# How a nanobody meets a bacterial SET domain protein

The starting design is a nanobody that rests all three of its CDR loops on the target, a bacterial SET domain-containing protein.

Target sequence: MTDDNHRPKVTKKRSSAGLGLFAIEDIKKGQLIIEYTGERISDDEANERGGKYLFIVTDKIVIDGKSRENTARYINHACKPNAEAEHNEENDCIYIRASKNIKAGEEITYHYGKDYFTLMIKPEGCKCNSCLAKVA

Starting nanobody: QVQLQESGGGLVQAGGSLRLSCAASGSIFSLMFSGWYRQAPGKQREFVAISFRDRTDYAGSVKGRFTISRDNAKNTVYLQMNSLEPEDTAVYYCNVSWGITEYWGQGTQVTVSA

Co-folded model of the target and the binder:
């Protein structure tokens, strides 16, 4: 049974793609890992302010995740990820949840979306482990 | 909830041009990826073009003929289609996205006659 109030221990470490987020202990599939946190702002304020850590929750609610207290901002992209972002419509929170078992020491990743990959990642070359394994 | 409204489709002769527009509700549009897909009868929906801020990408079959652009003040994305061929005949769909969220328009028909 997965207890959403019990969060696994995680740590920031350098990965092949820069600073990333890593499991300190085993994480089971379906376990809630961490929340993407930050100031909740309107669509108008987000558009005026800008920033690279904006997370759209609804057409009217955006999370500005620029604070270093938002540890989820360090989660890197992978083409074959072990977690996913989900919107909880009851509280309009964004949670990162394990989509498969994650071993202690393993990097936590999610897929940033095909459009983000195509325009923001692919031109520089994807540095996730599955893409690097193909090159090696 | 973002609402998308496409316009600008129609009938055009081969070699001709059309400009598609897609207007989005709300200022959230400027924070999203926006693009165009198309679906010909009996075929799967296929990627045409995408835009985010100052970056764009195109399907190989339309590169050099089609240009995507956007006007954030009007919450609108455009597709300028030049040198149209009968193979471009399809329903064209506007799409906007961010992460796990995406919205689709109802589609606009483009028919290119020989």
């Amino acid at each position: 049974m997965t207890d959403d109030n019990h969060r696994p221990k995680v740590t920031k470490k350098r990965s092949s793609a820069g600073l990333g987020l890593f499991a300190i202990e085993d994480i089971k599939k379906g376990q809630l890992i961490i929340e993407y946190t930050g100031e909740r702002i309107s669509d108008d304020e987000a558009n005026e302010r800008g920033g690279k850590y904006l997370f759209i929750v609804t057409d009217k609610i955006v999370i500005d995740g620029k604070s270093r207290e938002n540890t989820a901002r360090y989660i890197n992209h992978a083409c074959k990820p072990n977690a996913e972002a989900e919107h909880n419509e009851e509280n309009d929170c964004i949670y990162i949840r394990a989509s498969k078992n994650i071993k202690a020491g393993e990097e936590i990743t999610y897929h940033y979306g095909k459009d983000y990959f195509t325009l923001m990642i692919k031109p520089e070359g994807c540095k996730c482990n599955s893409c690097l394994a193909k090159v090696a | 909830q973002v609402q998308l409204q496409e316009s600008g489709g129609g009938l055009v002769q081969a070699g001709g041009s059309l400009r598609l527009s897609c207007a989005a509700s709300g200022s959230i549009f400027s924070l999203m990826f926006s693009g165009w897909y198309r679906q010909a009868p009996g075929k799967q929906r296929e990627f045409v073009a995408i835009s985010f801020r100052d970056r764009t990408d195109y399907a190989g079959s339309v590169k050099g003929r089609f240009t995507i652009s956007r006007d954030n003040a009007k919450n609108t994305v455009y597709l300028q289609m030049n040198s149209l061929e009968p193979e471009d005949t399809a329903v064209y769909y506007c799409n906007v996205s961010w992460g796990i969220t995406e919205y689709w328009g109802q589609g606009t028909q483009v028919t290119v006659s020989a």

Residues are numbered sequentially along each chain, without an antibody numbering scheme. The binder's CDR1 lies against a target helix carrying Asp43, Asp44 and Asn47. Binder Phe33 and CDR2 cover a second helical patch around target Asp115, Leu119 and Met120, while CDR3 reaches target Ile56 and Ala85.

All structures and outcomes are computed rather than measured, with each effect judged by comparing predicted interfaces. Each variant adds mutations to the template, the best design so far.

## 1. What does Ser27→Tyr do in CDR1?

This variant is predicted to bind worse. Serine hydrogen-bonds to target Asp43 and Asp44, whereas tyrosine leans on Asp43 and bonds to Asn47 through its backbone. A small hydroxyl side chain probably suits this acidic spot better than a bulky ring.

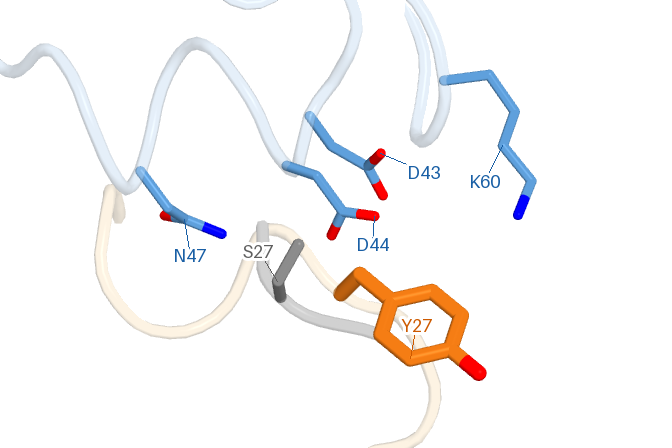
Ser27→Tyr, with the old side chain gray, the new one orange, and target Asp43, Asp44 and Asn47 blue. Throughout, dashed lines are the polar contacts of just the one model drawn; the text goes by what most predictions agree on, which may be fewer bonds.

## 2. How does Gly99→Phe fare in CDR3?

It comes out level with the template and is not kept. Glycine only grazes target Tyr112, while phenylalanine nestles against Phe55, Tyr112 and Tyr116. The contacts do not explain why this extra aromatic packing brings no gain.

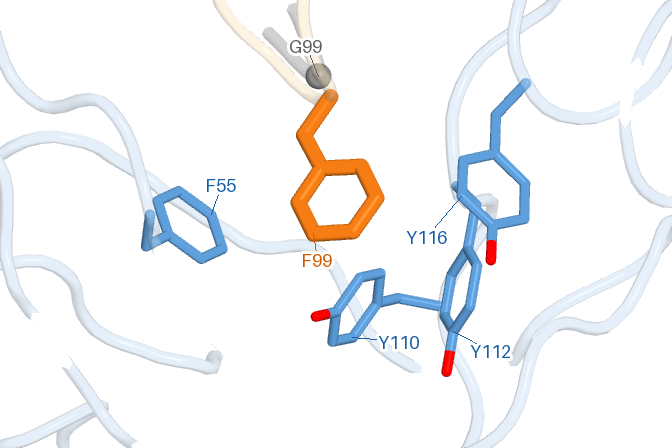
Gly99→Phe beside target Phe55, Tyr110, Tyr112 and Tyr116.

## 3. What follows from Ile50→Val in CDR2?

Predicted binding is about the same, and isoleucine stays. Both side chains touch target Asp115 and Leu119, so the extra carbon of isoleucine seems dispensable.

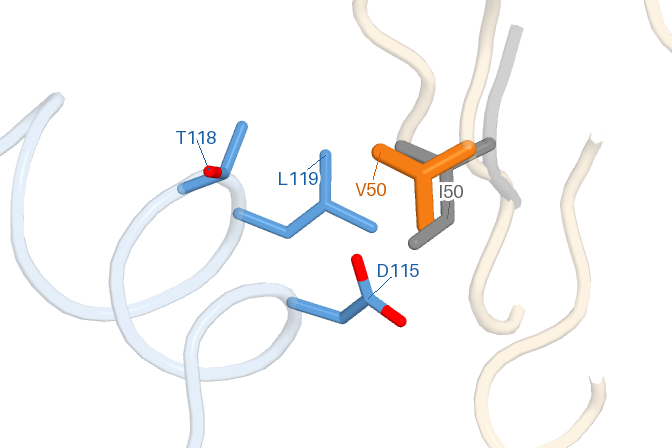
Ile50→Val near target Asp115, Thr118 and Leu119.

## 4. What happens with Leu31→Phe and Phe33→Pro?

This CDR1 pair falls far behind in the prediction. In the template, Leu31 meets target Ala46 and Asn47, and Phe33 covers target Asp115, Tyr116, Leu119 and Met120. The variant cannot be placed reliably on the target. Proline removes an aromatic ring and constrains the backbone, a plausible cause, but neither mutation is tested alone.

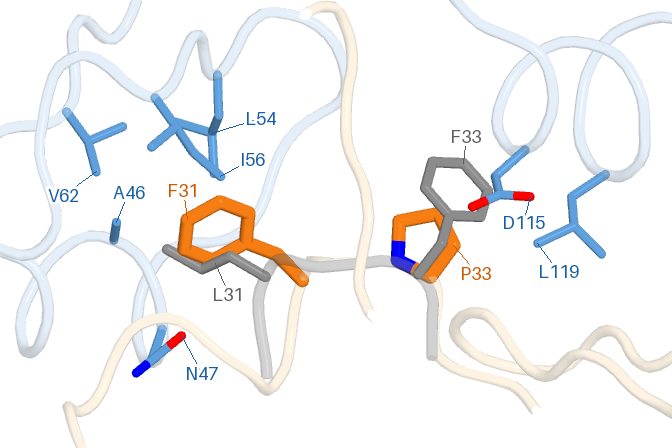
Leu31→Phe and Phe33→Pro with target Ala46, Asn47, Asp115 and Leu119.

## 5. How does Leu31→Arg compare?

Arginine is predicted to bind worse. It keeps leucine's contacts with target Ala46 and Asn47, reaches Ile56 and hydrogen-bonds to the backbone of Asp43. Elsewhere, binder Arg55 stops packing against target Leu119. Placing a charge in this partly nonpolar site may cost more than the new bond returns.

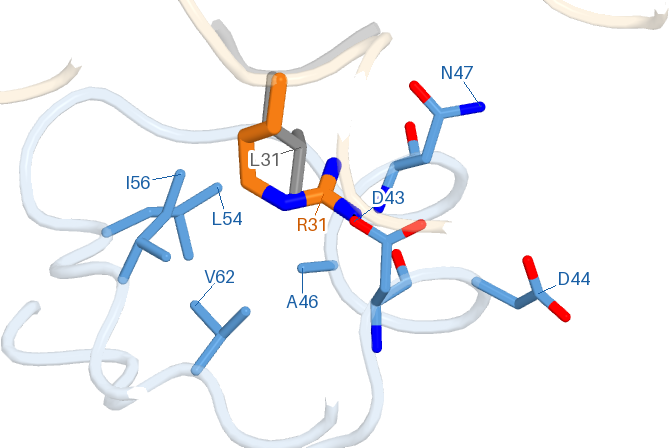
Leu31→Arg among target Asp43, Ala46, Asn47 and Ile56.

## 6. What comes of Ser30→Asn, Phe52→Tyr, Ser97→Lys and Gly99→Arg?

Together they leave the prediction essentially unchanged, and none is kept. In CDR1, Asn30 loses serine's hydrogen bond to target Asn47. In CDR2, Tyr52 touches target Met120 as phenylalanine does. In CDR3, Lys97 replaces a hydrogen bond to target Asp115 with a salt bridge, and Arg99 reaches beyond glycine to lie against target Phe55 and Tyr112 and hydrogen-bond to Tyr110. Gains and losses may cancel.

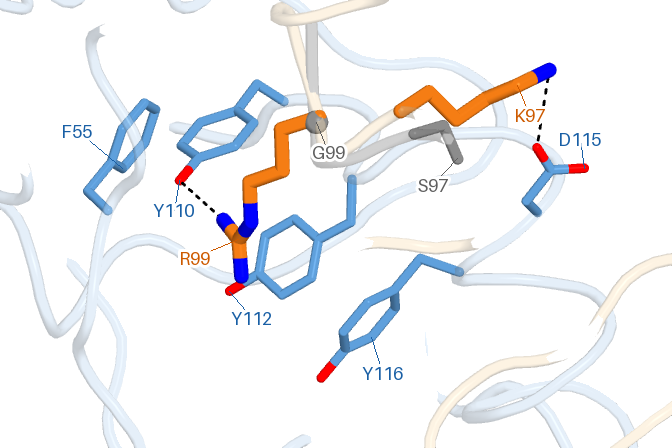
Gly99→Arg and Ser97→Lys with target Phe55, Tyr110, Tyr112 and Asp115.

## 7. What do Ile28→Leu and Gly99→Phe do together?

The pair comes out ahead in the prediction and becomes the template. In CDR1, Leu28 touches the same target residues as isoleucine: Asp43, Ile56 and Asp59. Phe99 adds packing against target Phe55, Tyr110, Tyr112 and Tyr116. Since Gly99→Phe alone is neutral, Leu28 appears to matter, by itself or together with the ring. Its different branching may seat CDR1 better, as binder Leu31 now also reaches target Leu54.

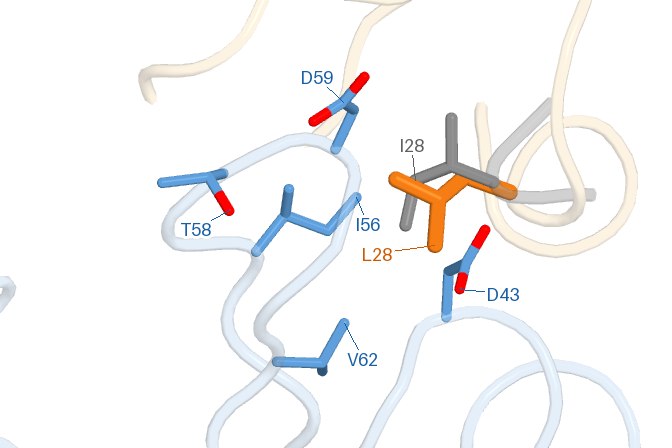
Ile28→Leu beside target Asp43, Ile56 and Asp59.

## 8. How do Phe33→Pro and Arg55→Ser fare?

The variant is predicted to bind far worse. It removes the CDR1 ring and the long CDR2 side chain that both cover target Leu119 and Met120, and no dependable bound arrangement emerges. Both variants containing Pro33 behave this way, which points to the proline without isolating it.

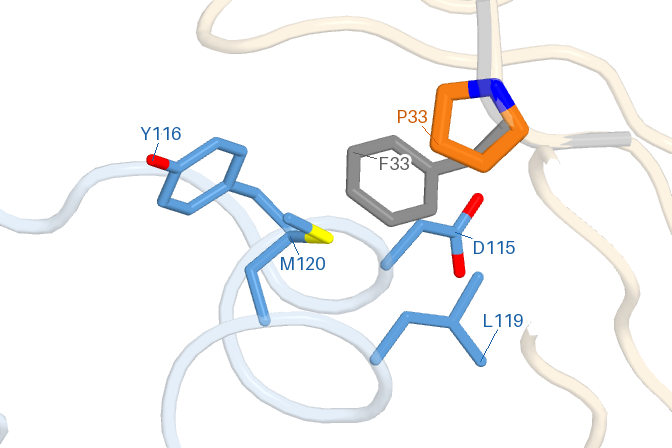
Phe33→Pro with target Asp115, Tyr116, Leu119 and Met120.

## 9. What about Ser27→Asp, Leu28→Glu, Ser51→Asp and Phe99→Leu?

The prediction puts this set far behind the template. Asp27 gives up serine's hydrogen bonds to target Asp43 and Asp44 and sits near the like charge of Asp59. Of leucine's partners, Glu28 retains only target Asp59. Leu99 keeps target Phe55 and Tyr112 but loses Tyr110 and Tyr116, while CDR2 position 51 hardly reaches the target either way. Repulsion between acids is a likely contributor, though the mutations cannot be separated.

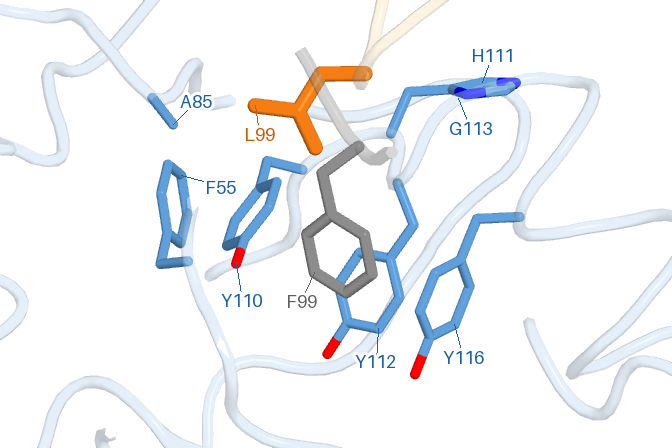
Phe99→Leu among target Phe55, Tyr110, Tyr112 and Tyr116.

## 10. What does Arg53→Asp do in CDR2?

It is predicted to bind better and joins the template. Neither side chain makes lasting contact with the target, and binder Phe52 loses its packing against target Met120. The contacts do not account for the gain.

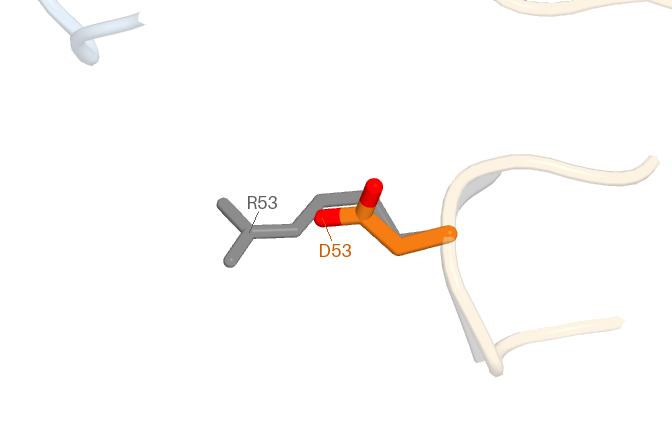
Arg53→Asp, with no target residue close enough to draw.

## 11. How does Thr101→Leu fare in CDR3?

Leucine comes out behind in the prediction. Both residues touch target Ile56, but their neighbors change. Binder Trp98 trades its hydrogen bond to the backbone of target Leu54 for packing, and both Trp98 and Phe99 lose target Tyr116. The larger side chain may nudge the loop out of register.

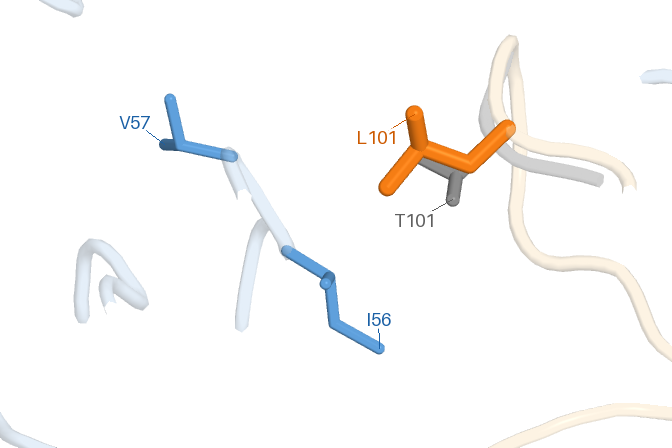
Thr101→Leu beside target Ile56 and Val57.

## 12. What happens with Leu31→Thr and Phe33→Trp?

Predicted binding is worse. The smaller, polar threonine only skims target Ala46, Asn47 and Leu54, where leucine sits snugly. Tryptophan keeps target Asp115, Tyr116 and Leu119 but loses Met120, and binder Arg55 loses its packing on that patch. Either mutation, or both, could be responsible.

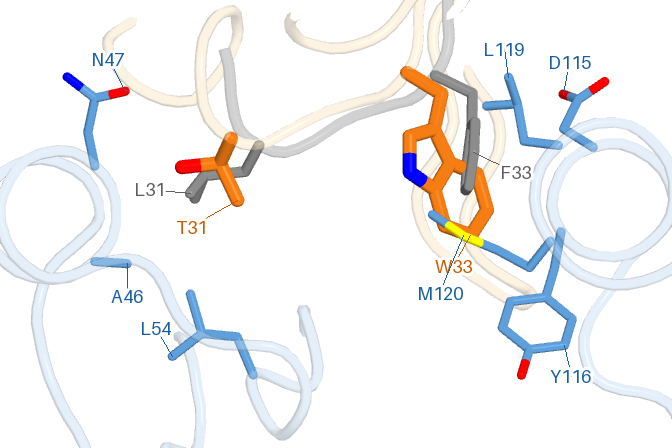
Leu31→Thr and Phe33→Trp with target Ala46, Leu54, Tyr116 and Met120.

## 13. What comes of Leu31→Phe, Ser34→Ala, Asp54→Gly and Asp57→Glu?

This variant is predicted to bind better, and all four mutations enter the template. Phe31 keeps target Ala46, Asn47 and Leu54 and adds Ile56, consistent with a larger nonpolar group filling the site. In CDR2, Glu57 meets target Leu119 and Pro123, where aspartate meets Thr118. Binder positions 34 and 54 have no stable target contact before or after. No single mutation can be credited, but Phe31 is tolerated here, which further implicates proline in variant 4.

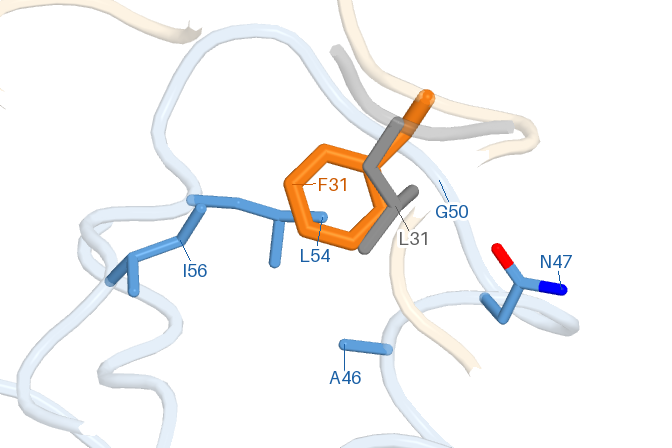
Leu31→Phe among target Ala46, Asn47, Leu54 and Ile56.

## 14. How does Ser97→Met compare?

It trails the template in the prediction. Serine hydrogen-bonds to target Asp115, whereas methionine merely rests against Gly113 and Asp115. That carboxylate seems to want a polar partner, which also fits the salt-bridging lysine in the neutral variant 6.

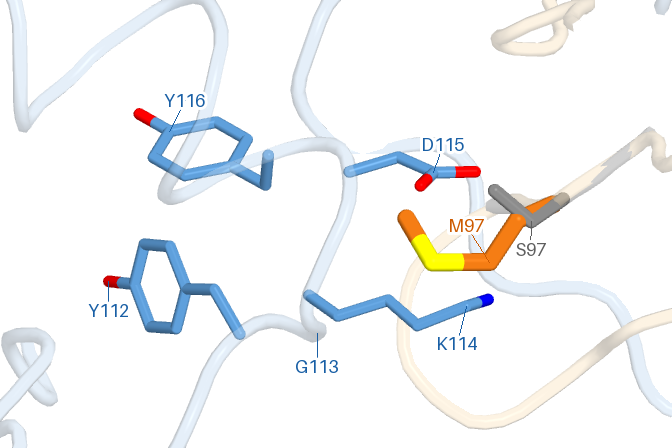
Ser97→Met near target Gly113, Lys114 and Asp115.

## 15. What does Leu28→Ile do?

Restoring isoleucine is predicted to make binding far worse, so leucine stays. Leucine touches target Asp43, Ile56 and Asp59, while isoleucine holds no consistent contact, and binder Ser27 stops packing against target Asp43 and Asp44. Isoleucine does fit in the starting design, so its branching near the backbone may be a problem only alongside the later mutations.

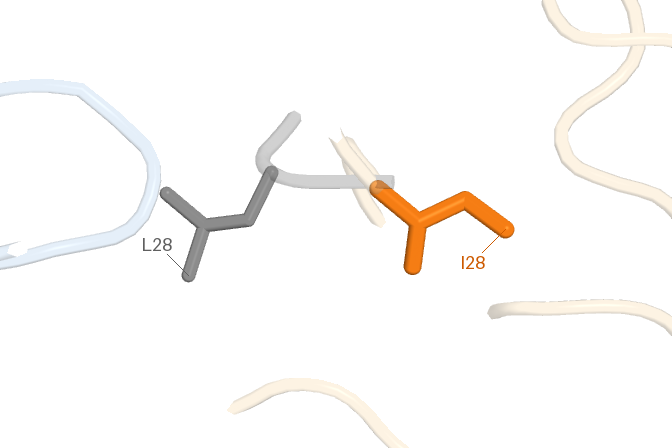
Leu28→Ile, with the old binder laid onto the new pose and no target residue close enough to draw.

## Which design leads, and what does this target want?

The best design is variant 13, which is predicted to bind far better than the start and has a confidently modelled interface. It carries Ile28→Leu, Leu31→Phe, Ser34→Ala, Arg53→Asp, Asp54→Gly, Asp57→Glu and Gly99→Phe.

Final nanobody: QVQLQESGGGLVQAGGSLRLSCAASGSLFSFMFAGWYRQAPGKQREFVAISFDGRTEYAGSVKGRFTISRDNAKNTVYLQMNSLEPEDTAVYYCNVSWFITEYWGQGTQVTVSA

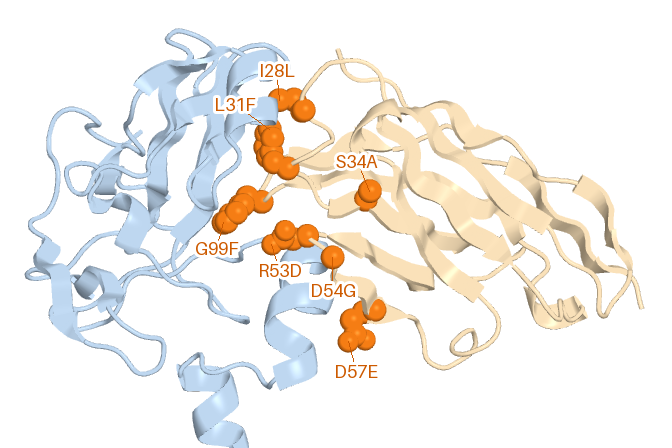
The final complex, with the target pale blue, the binder pale orange and side chains that differ from the start as orange spheres.

In CDR1, the predictions favor a small hydrogen-bonding residue at 27, leucine at 28 and a sizeable nonpolar side chain at 31, facing target Leu54 and Ile56. They favor phenylalanine at 33, which shares the target's Leu119 and Met120 patch with CDR2. In CDR3, they favor a polar partner for target Asp115 at 97 and a compact threonine at 101. Phe99 fits among the target's tyrosines, though it gives no predicted gain alone, and binder Asp53 helps for reasons the contacts leave open.

The predictions argue against arginine at 31, tyrosine at 27, methionine at 97 and leucine at 101. On the evidence of combined mutations, they also discourage proline at 33 and acidic residues at 27 and 28, beside the target's own aspartates.